# Side-chain changes in a minibinder for apolipoprotein D

The target is apolipoprotein D from Thoracicalcarea.

Target sequence: MTDYDRFTFTMLSTLLTVCGLVASGMAACPDIPALDVFDAAQYIGHWYEIQKYPLFGENSDTCGQANYTAEADGSISLVNRGIKPDGSLDFITGTAVAKDPAHPAELTVHFDQGSVGAYNVIRTDYTASALVYSCVNVLGIKFEYAWFLSREPTMDQAVQDEYIKILSDAGSDISRLEVTLQNCGNLF

Starting binder sequence: LVKPGMTDEEQTAAYVKKANELLDNKSDESIKAQVREKLKTFPDSMLKGFAAALVNAFSFATDFR

Predicted structure:
Amino acid sequence: MTDYDRFTFTMLSTLLTVCGLVASGMAACPDIPALDVFDAAQYIGHWYEIQKYPLFGENSDTCGQANYTAEADGSISLVNRGIKPDGSLDFITGTAVAKDPAHPAELTVHFDQGSVGAYNVIRTDYTASALVYSCVNVLGIKFEYAWFLSREPTMDQAVQDEYIKILSDAGSDISRLEVTLQNCGNLF
Amino acid sequence: LVKPGMTDEEQTAAYVKKANELLDNKSDESIKAQVREKLKTFPDSMLKGFAAALVNAFSFATDFR
């Protein structure tokens, strides 16, 4: 067996490997760049959830809302509230930190119950609207979430269309979006 | 789930058990099948890390409301 035959086999094997990866349908997270510039002090305060990617098949709370508070150490305290299907108040607390100062809109959330995940601010004008995105791939299994947040219990349709386009253009499955009912008033 | 004094083997078993419990509470059969297959076939040297990452991902999804 000559070096020519070994070289030809190696090149063919490389080609088949690439085709095999495409055919296996690797579940990569869409590339949705977070804001380059982010002012946490303007992002603080109350947000209404308008639309989201829910967890698969689970009932979601209604009236999902969040309140963010700046801490002296540069972290953000968060309180999320909602109304469970049985009508009772649901809530969770945690802390958000930008681990890399070069990427201030890429936050890590540590919930007080112990879970940890990404909180990436994709778009915001601070005073009306925000698009938040989170995606992790755990060895081929994609866990992907998105939120449309508003300072009011509604959001301008043109802004929602812009956010949908951002998600769709990146290859995120926008058919997962569900509208959150906001008929409870301010939960804070 | 992980307590002081647990060996790596004990920690791995605890994470695998918890991951399977969280799977049983999900309705997406495609995700369940993929996770169960990976838990069975993943190399032992990396199984603790994989199971712990799954437990976190499921818990984060539940907590992020």

All structures and binding changes described here come from computational prediction rather than measurement.

## 1. N56L + F64I

Both changes lie in binder helix 3. N56 hydrogen-bonds to the backbone of target V116, while F64 rests among target F111, Y119 and W147.

The variant ranks worse, so the starting sequence remains the working design. No reliable placement of the binder is predicted, leaving the new contacts unknown. Losing either the hydrogen bond or the aromatic ring could be responsible.

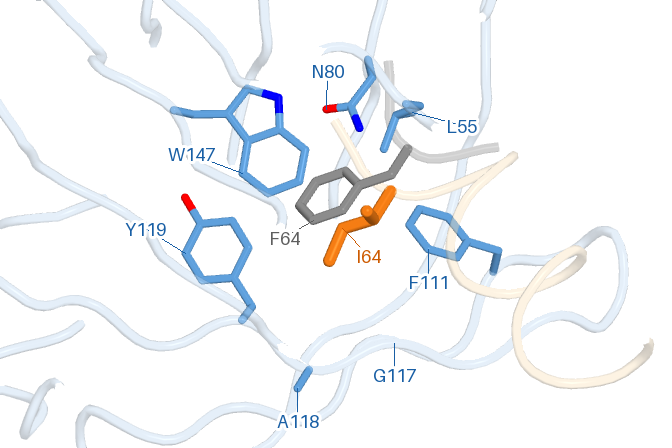
F64I near target F111, Y119 and W147, with the old side chain gray, the new one orange and target residues blue. Only one of the repeated predictions is pictured each time, with dashes for its possible hydrogen bonds; the text follows the consensus of the predictions, so the two can differ.

## 2. K26V + F58L

Binder K26, in a loop, only grazes target L55. F58, in helix 3, leans against target F143.

Computed binding goes up, and this becomes the working design. V26 meets target L55 and F56, while L58 keeps the F143 contact. Binder N25 also reaches target F56, and the backbones of S27 and A57 gain hydrogen bonds to target L55 and Y145, respectively. Valine may help the binder loop settle against a hydrophobic target loop, although its effect cannot be separated from that of F58L.

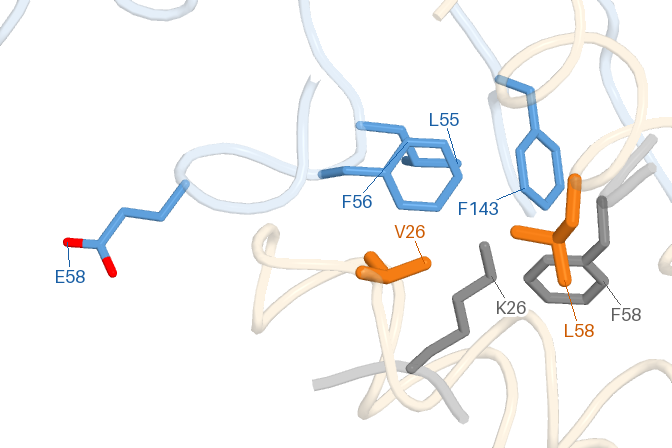
K26V and F58L with target L55, F56 and F143.

## 3. A57Q + R65L

In helix 3, binder A57 touches target F143 and hydrogen-bonds through its backbone to Y145. The binder's terminal R65 lies against target D61.

Predicted affinity rises, and both changes are kept. Q57 preserves alanine's contacts, reaches target V136 and adds a side-chain hydrogen bond to Y145. L65 lies along target N80, R81 and D90, its backbone bonding to K52. Glutamine probably fills unused space, and leucine may suit the neighborhood of target K52 and R81 better than another positive charge.

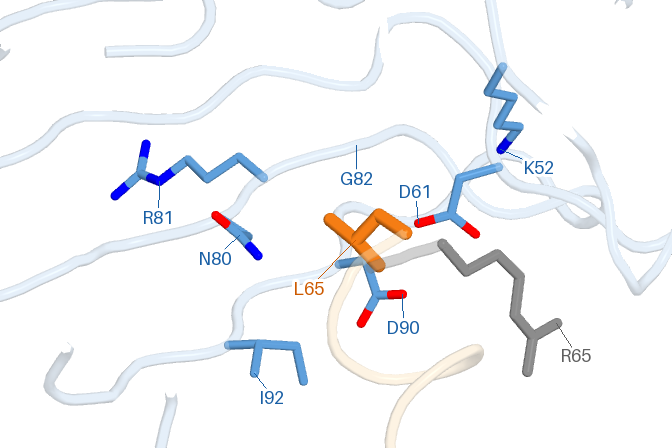
R65L with target K52, D61, N80, R81 and D90.

## 4. Q34I + N56M

Binder Q34, in helix 2, contacts target I141, and N56 holds its hydrogen bond to the target V116 backbone.

Computed binding goes down sharply, and the pair is dropped. I34 scarcely reaches I141, while M56 touches target S115 and V116 without the hydrogen bond. Binder S27 also loses its hold on target L55 and F56. The cost may therefore combine local losses with a disturbed loop.

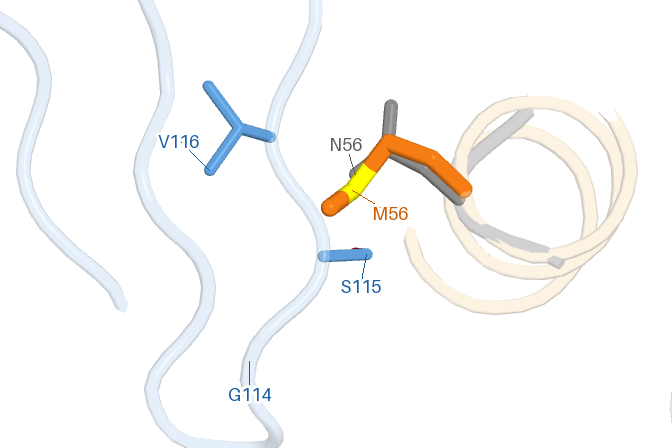
N56M beside target G114, S115 and V116.

## 5. L54I + T62K

These helix 3 residues face target aromatic rings: binder L54 touches F143, and binder T62 touches F56.

The variant ranks higher and becomes the working design. I54 and K62 keep the same partners, and binder L65 gains contact with target D61. These small differences do not clearly explain the improvement.

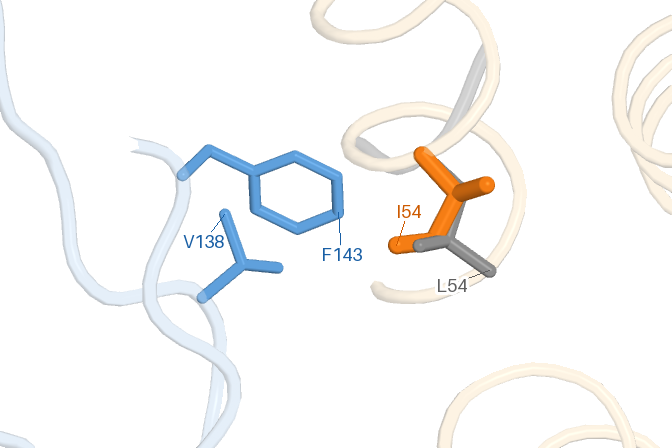
L54I with target V138 and F143.

## 6. Q34L + L65K

Binder Q34 sits against target I141. L65 contacts target D61, N80, R81 and I92, with a backbone hydrogen bond to K52.

The pair is computed to be unfavorable and is set aside. L34 still meets I141, but K65 retains only D61. Lysine thus resembles the earlier arginine, suggesting that a positive side chain fits poorly here, though Q34L may contribute.

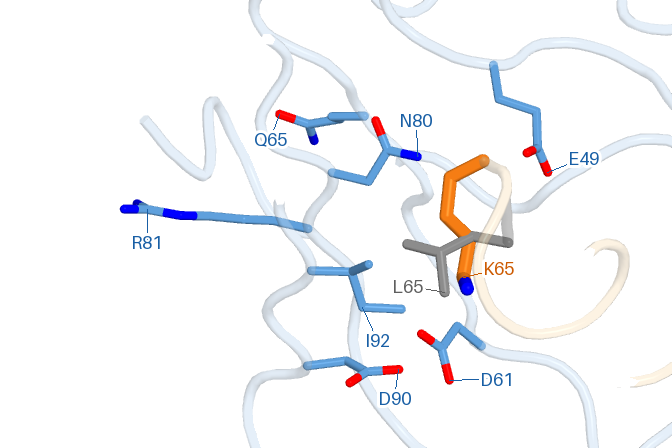
L65K with target D61, N80, R81 and I92.

## 7. L58W + F60N

In helix 3, binder L58 now only brushes target L55, F56 and F143. F60 is surrounded by target V109, F111, V116, G117 and Y145.

Predicted affinity falls steeply, so the working design stands. W58 contacts L55 and F143, but N60 makes only glancing contacts, and the binder shifts position. A small polar amide is probably a poor replacement for a ring in this hydrophobic site; the bulky tryptophan may also displace the helix.

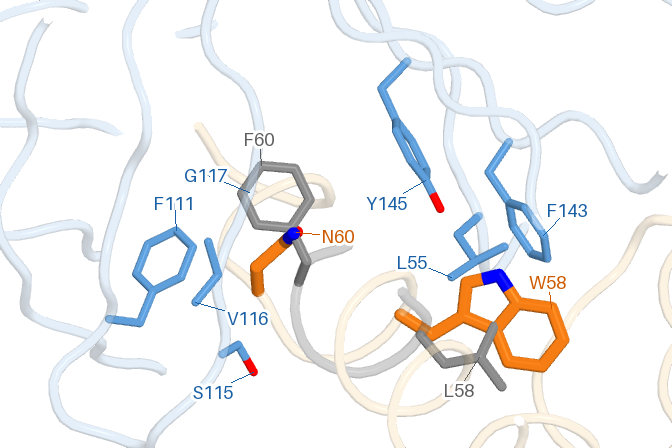
L58W and F60N with target L55, F111, V116, F143 and Y145.

## 8. L58V + K62M

Binder L58 is only lightly engaged, and K62, a helical turn away, lies against target F56.

The ranking is essentially unchanged, and neither change is kept. V58 touches target L55 and F56, and M62 maintains the F56 contact, presumably because methionine and lysine both offer a flexible nonpolar stretch. Binder Q57 loses its side-chain hydrogen bond to target Y145 without an evident net cost.

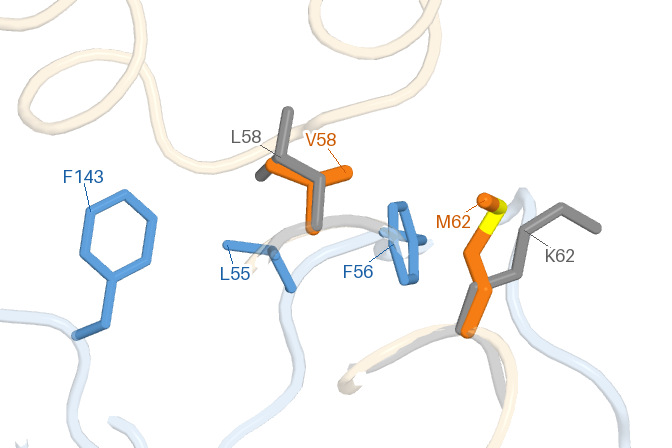
L58V and K62M with target L55, F56 and F143.

## 9. N25R + D63A

Binder N25, in helix 1, touches target F56 and N59. D63, in helix 3, contacts target I92 and F111 and hydrogen-bonds to S115.

Computed binding holds steady, and the working design stays. R25 and A63 preserve the packing, along with backbone hydrogen bonds to target N59 and N80, respectively. The bond to S115 disappears, which suggests it is dispensable.

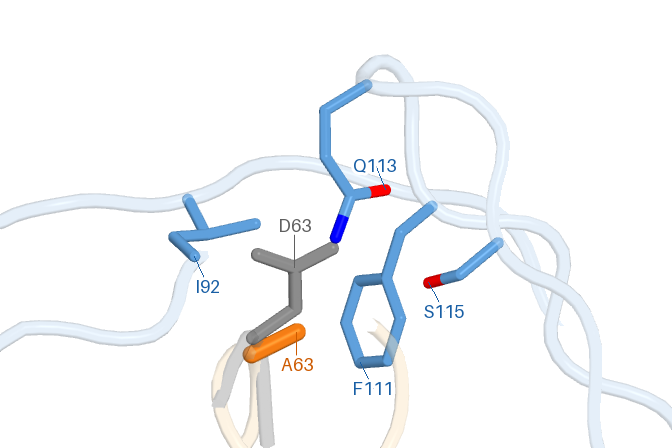
D63A with target I92, F111, Q113 and S115.

## 10. Q57W + A61S

Binder Q57 touches target V136 and F143 and hydrogen-bonds to Y145. A turn along helix 3, A61 nestles against target L55, F56 and Y145.

This variant ranks lower and is discarded. W57 spreads onto target G117 and Y145 but lacks glutamine's side-chain hydrogen bond, while S61 loses F56. Tryptophan may be too bulky, or serine's hydroxyl may be unwelcome in nonpolar surroundings.

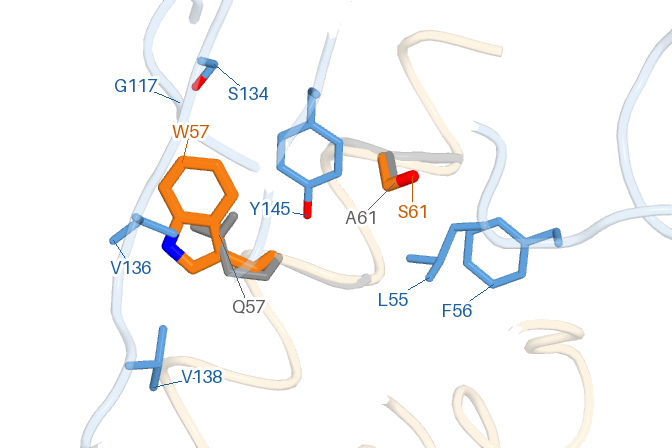
Q57W and A61S with target L55, F56, G117, V136 and Y145.

## 11. F42E + S59D

Binder F42, in a loop, rests on target L139. S59, in helix 3, just skims target S115.

Predicted affinity stays about level, and the changes are not adopted. E42 has little contact with L139, although binder K38 now reaches it. D59 remains at the fringe, near target Q113 and S115. Both positions are probably exposed enough to tolerate a charge.

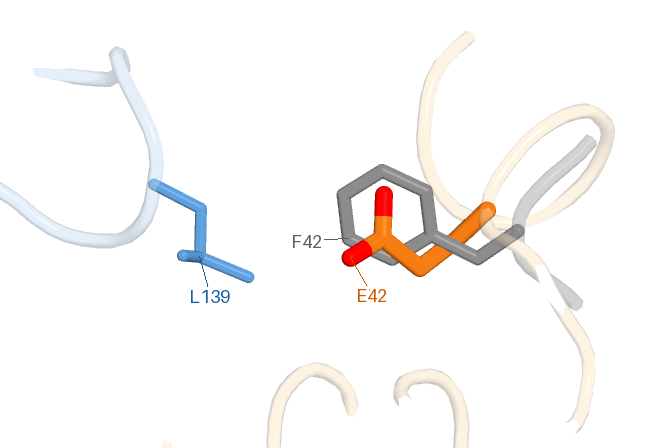
F42E beside target L139.

## 12. A53G + L65F

Binder A53, in helix 3, has marginal contact with target V138. L65 occupies the patch formed by target D61, N80, R81 and I92.

The variant ranks alongside the working design, which is retained. G53 remains marginal. F65 keeps leucine's contacts and adds target G82 and D90. The patch appears to accept either hydrophobic side chain, with no evident reward for extra size in this pairing.

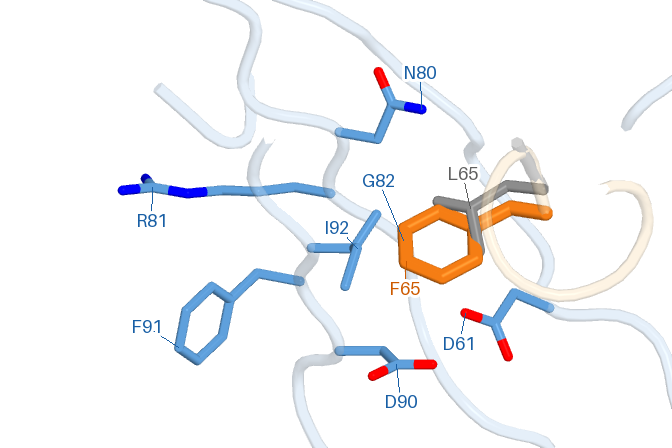
L65F with target N80, R81, G82, D90 and I92.

## 13. S27Y + D63I

Binder loop residue S27 hydrogen-bonds to the backbones of target L55 and G57. D63 bonds to target N80 and S115 while touching I92 and F111.

The combination is computed to be strongly unfavorable and is dropped. Y27 lies against target P54, F56 and G57 and keeps the backbone-to-backbone bond with L55, but serine's side-chain bonds vanish. I63 touches target D90 and I92, losing its hydrogen bonds and F111. Serine's short hydroxyl side chain may be needed to fasten the loops together, and branched isoleucine may fit poorly where alanine is tolerated.

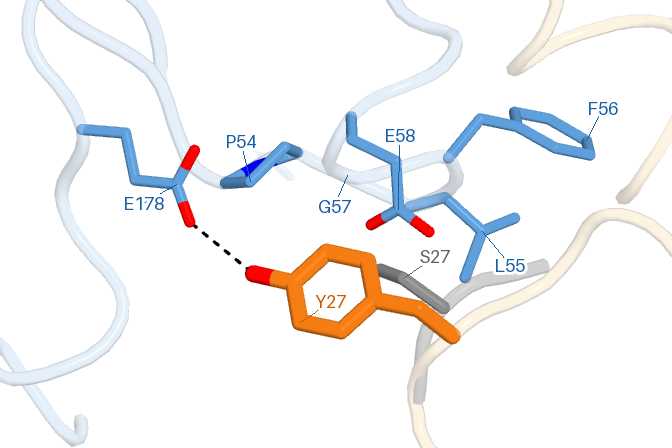
S27Y with target P54, L55, F56 and G57.

## 14. F60I + F64N

These binder rings share a face of helix 3. F60 contacts target V109, F111, V116, G117 and Y145, while F64 meets target F111, Y119 and W147.

Computed binding goes down, so both phenylalanines stay. I60 reaches only V116 and G117, and N64 trades the aromatic cluster for a hydrogen bond to target K52. Neighboring binder D63 also loses its hydrogen bonds. The smaller side chains probably leave this hydrophobic surface underfilled.

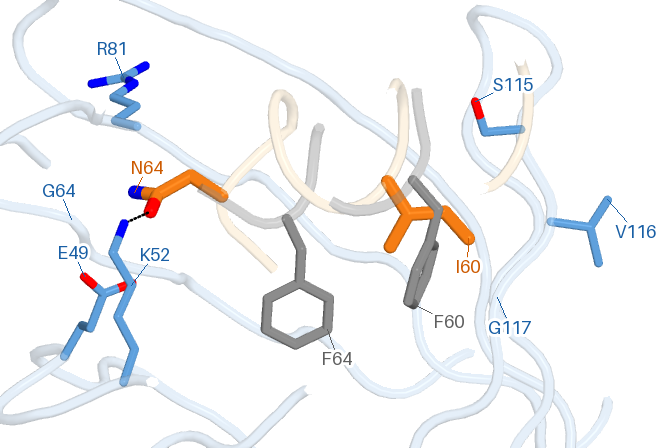
F60I and F64N with target K52, V116 and G117.

## 15. Q57W + S59E

Binder Q57 engages target V136, F143 and Y145, whereas S59 hardly reaches target S115.

Predicted affinity falls, and the pair is not kept. W57 touches the same residues without hydrogen-bonding to Y145, and E59 stays peripheral. Binder F60 loses target Y145, and binder A61 loses target L55. Because an acidic residue at 59 is tolerated in variant 11, crowding by tryptophan is the likelier cause.

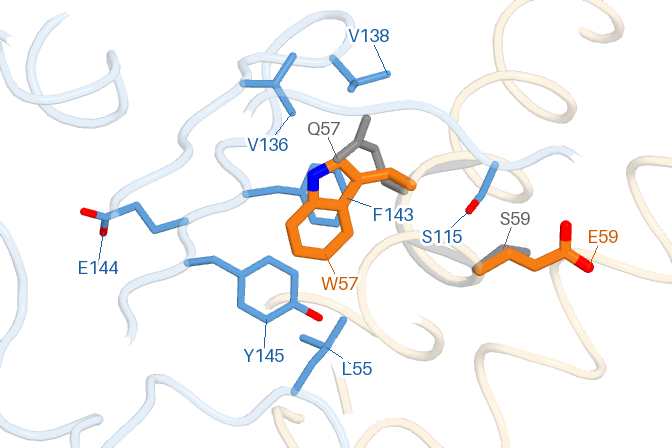
Q57W and S59E with target S115, V136, F143 and Y145.

## 16. K38F + F50D

Binder K38, in helix 2, touches target I141. F50, in helix 3, covers target V138, L139 and I141.

There is little movement in computed binding, and the working design is unchanged. F38 and D50 both contact L139. Elsewhere, binder D28 gains a backbone hydrogen bond with target L55 and a salt bridge with R176, while binder I54 reaches L139. These gains may offset the lost hydrophobic contacts.

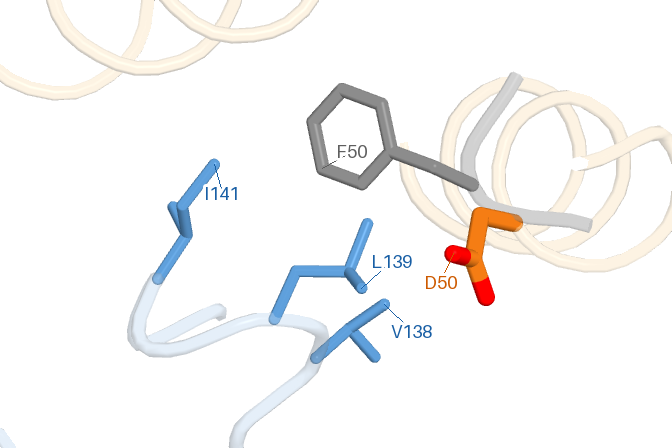
F50D with target V138, L139 and I141.

## 17. Q57V + D63T

In helix 3, binder Q57 hydrogen-bonds to target Y145, and binder D63 to target N80 and S115.

The variant ranks worse and is not carried forward. V57 retains target V136, F143 and the backbone bond to Y145. T63 keeps target I92 and F111 but bonds to Q113 instead. Binder F60, A61 and L65 also lose some packing. Valine and threonine both branch close to the backbone, which helices tend to disfavor, so they may unsettle this segment.

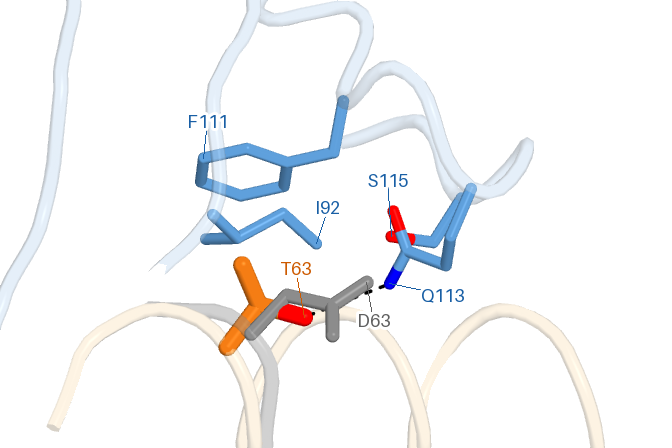
D63T with target I92, F111, Q113 and S115.

## The final design and what the target favors

Variant 5 is the best overall and ranks far higher than the start. It carries K26V + L54I + A57Q + F58L + T62K + R65L, and its interface is predicted with confidence.

Final binder sequence: LVKPGMTDEEQTAAYVKKANELLDNVSDESIKAQVREKLKTFPDSMLKGFAAAIVNQLSFAKDFL

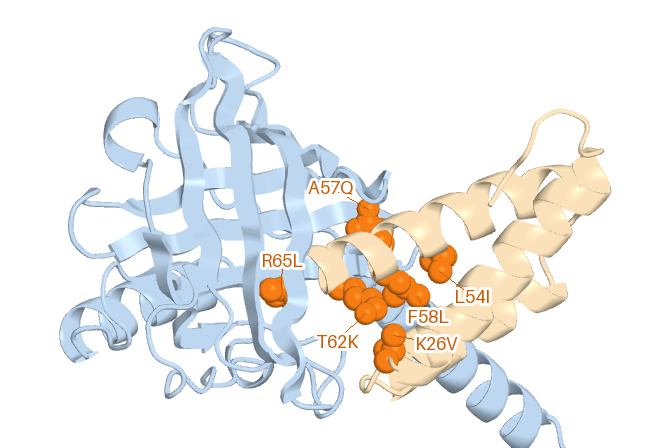
The final complex, with the target pale blue, the binder pale orange and side chains that differ from the start as orange spheres.

Because the changes come in pairs, preferences at single positions remain inferences. The predictions favor a binder whose helix 3 presents aromatic rings at 60 and 64 to the hydrophobic surface around target F111. They also favor glutamine at 57 beside target Y145, alanine at 61, an aliphatic residue at 54 against target F143, leucine or valine at 58, and leucine or phenylalanine at 65. Asparagine at 56 supplies a hydrogen bond to the target backbone.

The binder loop provides another anchor, with valine at 26 against target L55 and F56 and serine at 27 bonding to the adjacent backbone. Binder positions 25, 38, 42, 50, 53, 59 and 62 appear more tolerant.

The predictions argue against shrinking the rings at 60 and 64, placing tryptophan at 57 or tyrosine at 27, and ending the chain with a positive side chain. Variants with hydrophobic replacements at 34 or 56, or with branching near the backbone at 57 or 63, also rank lower.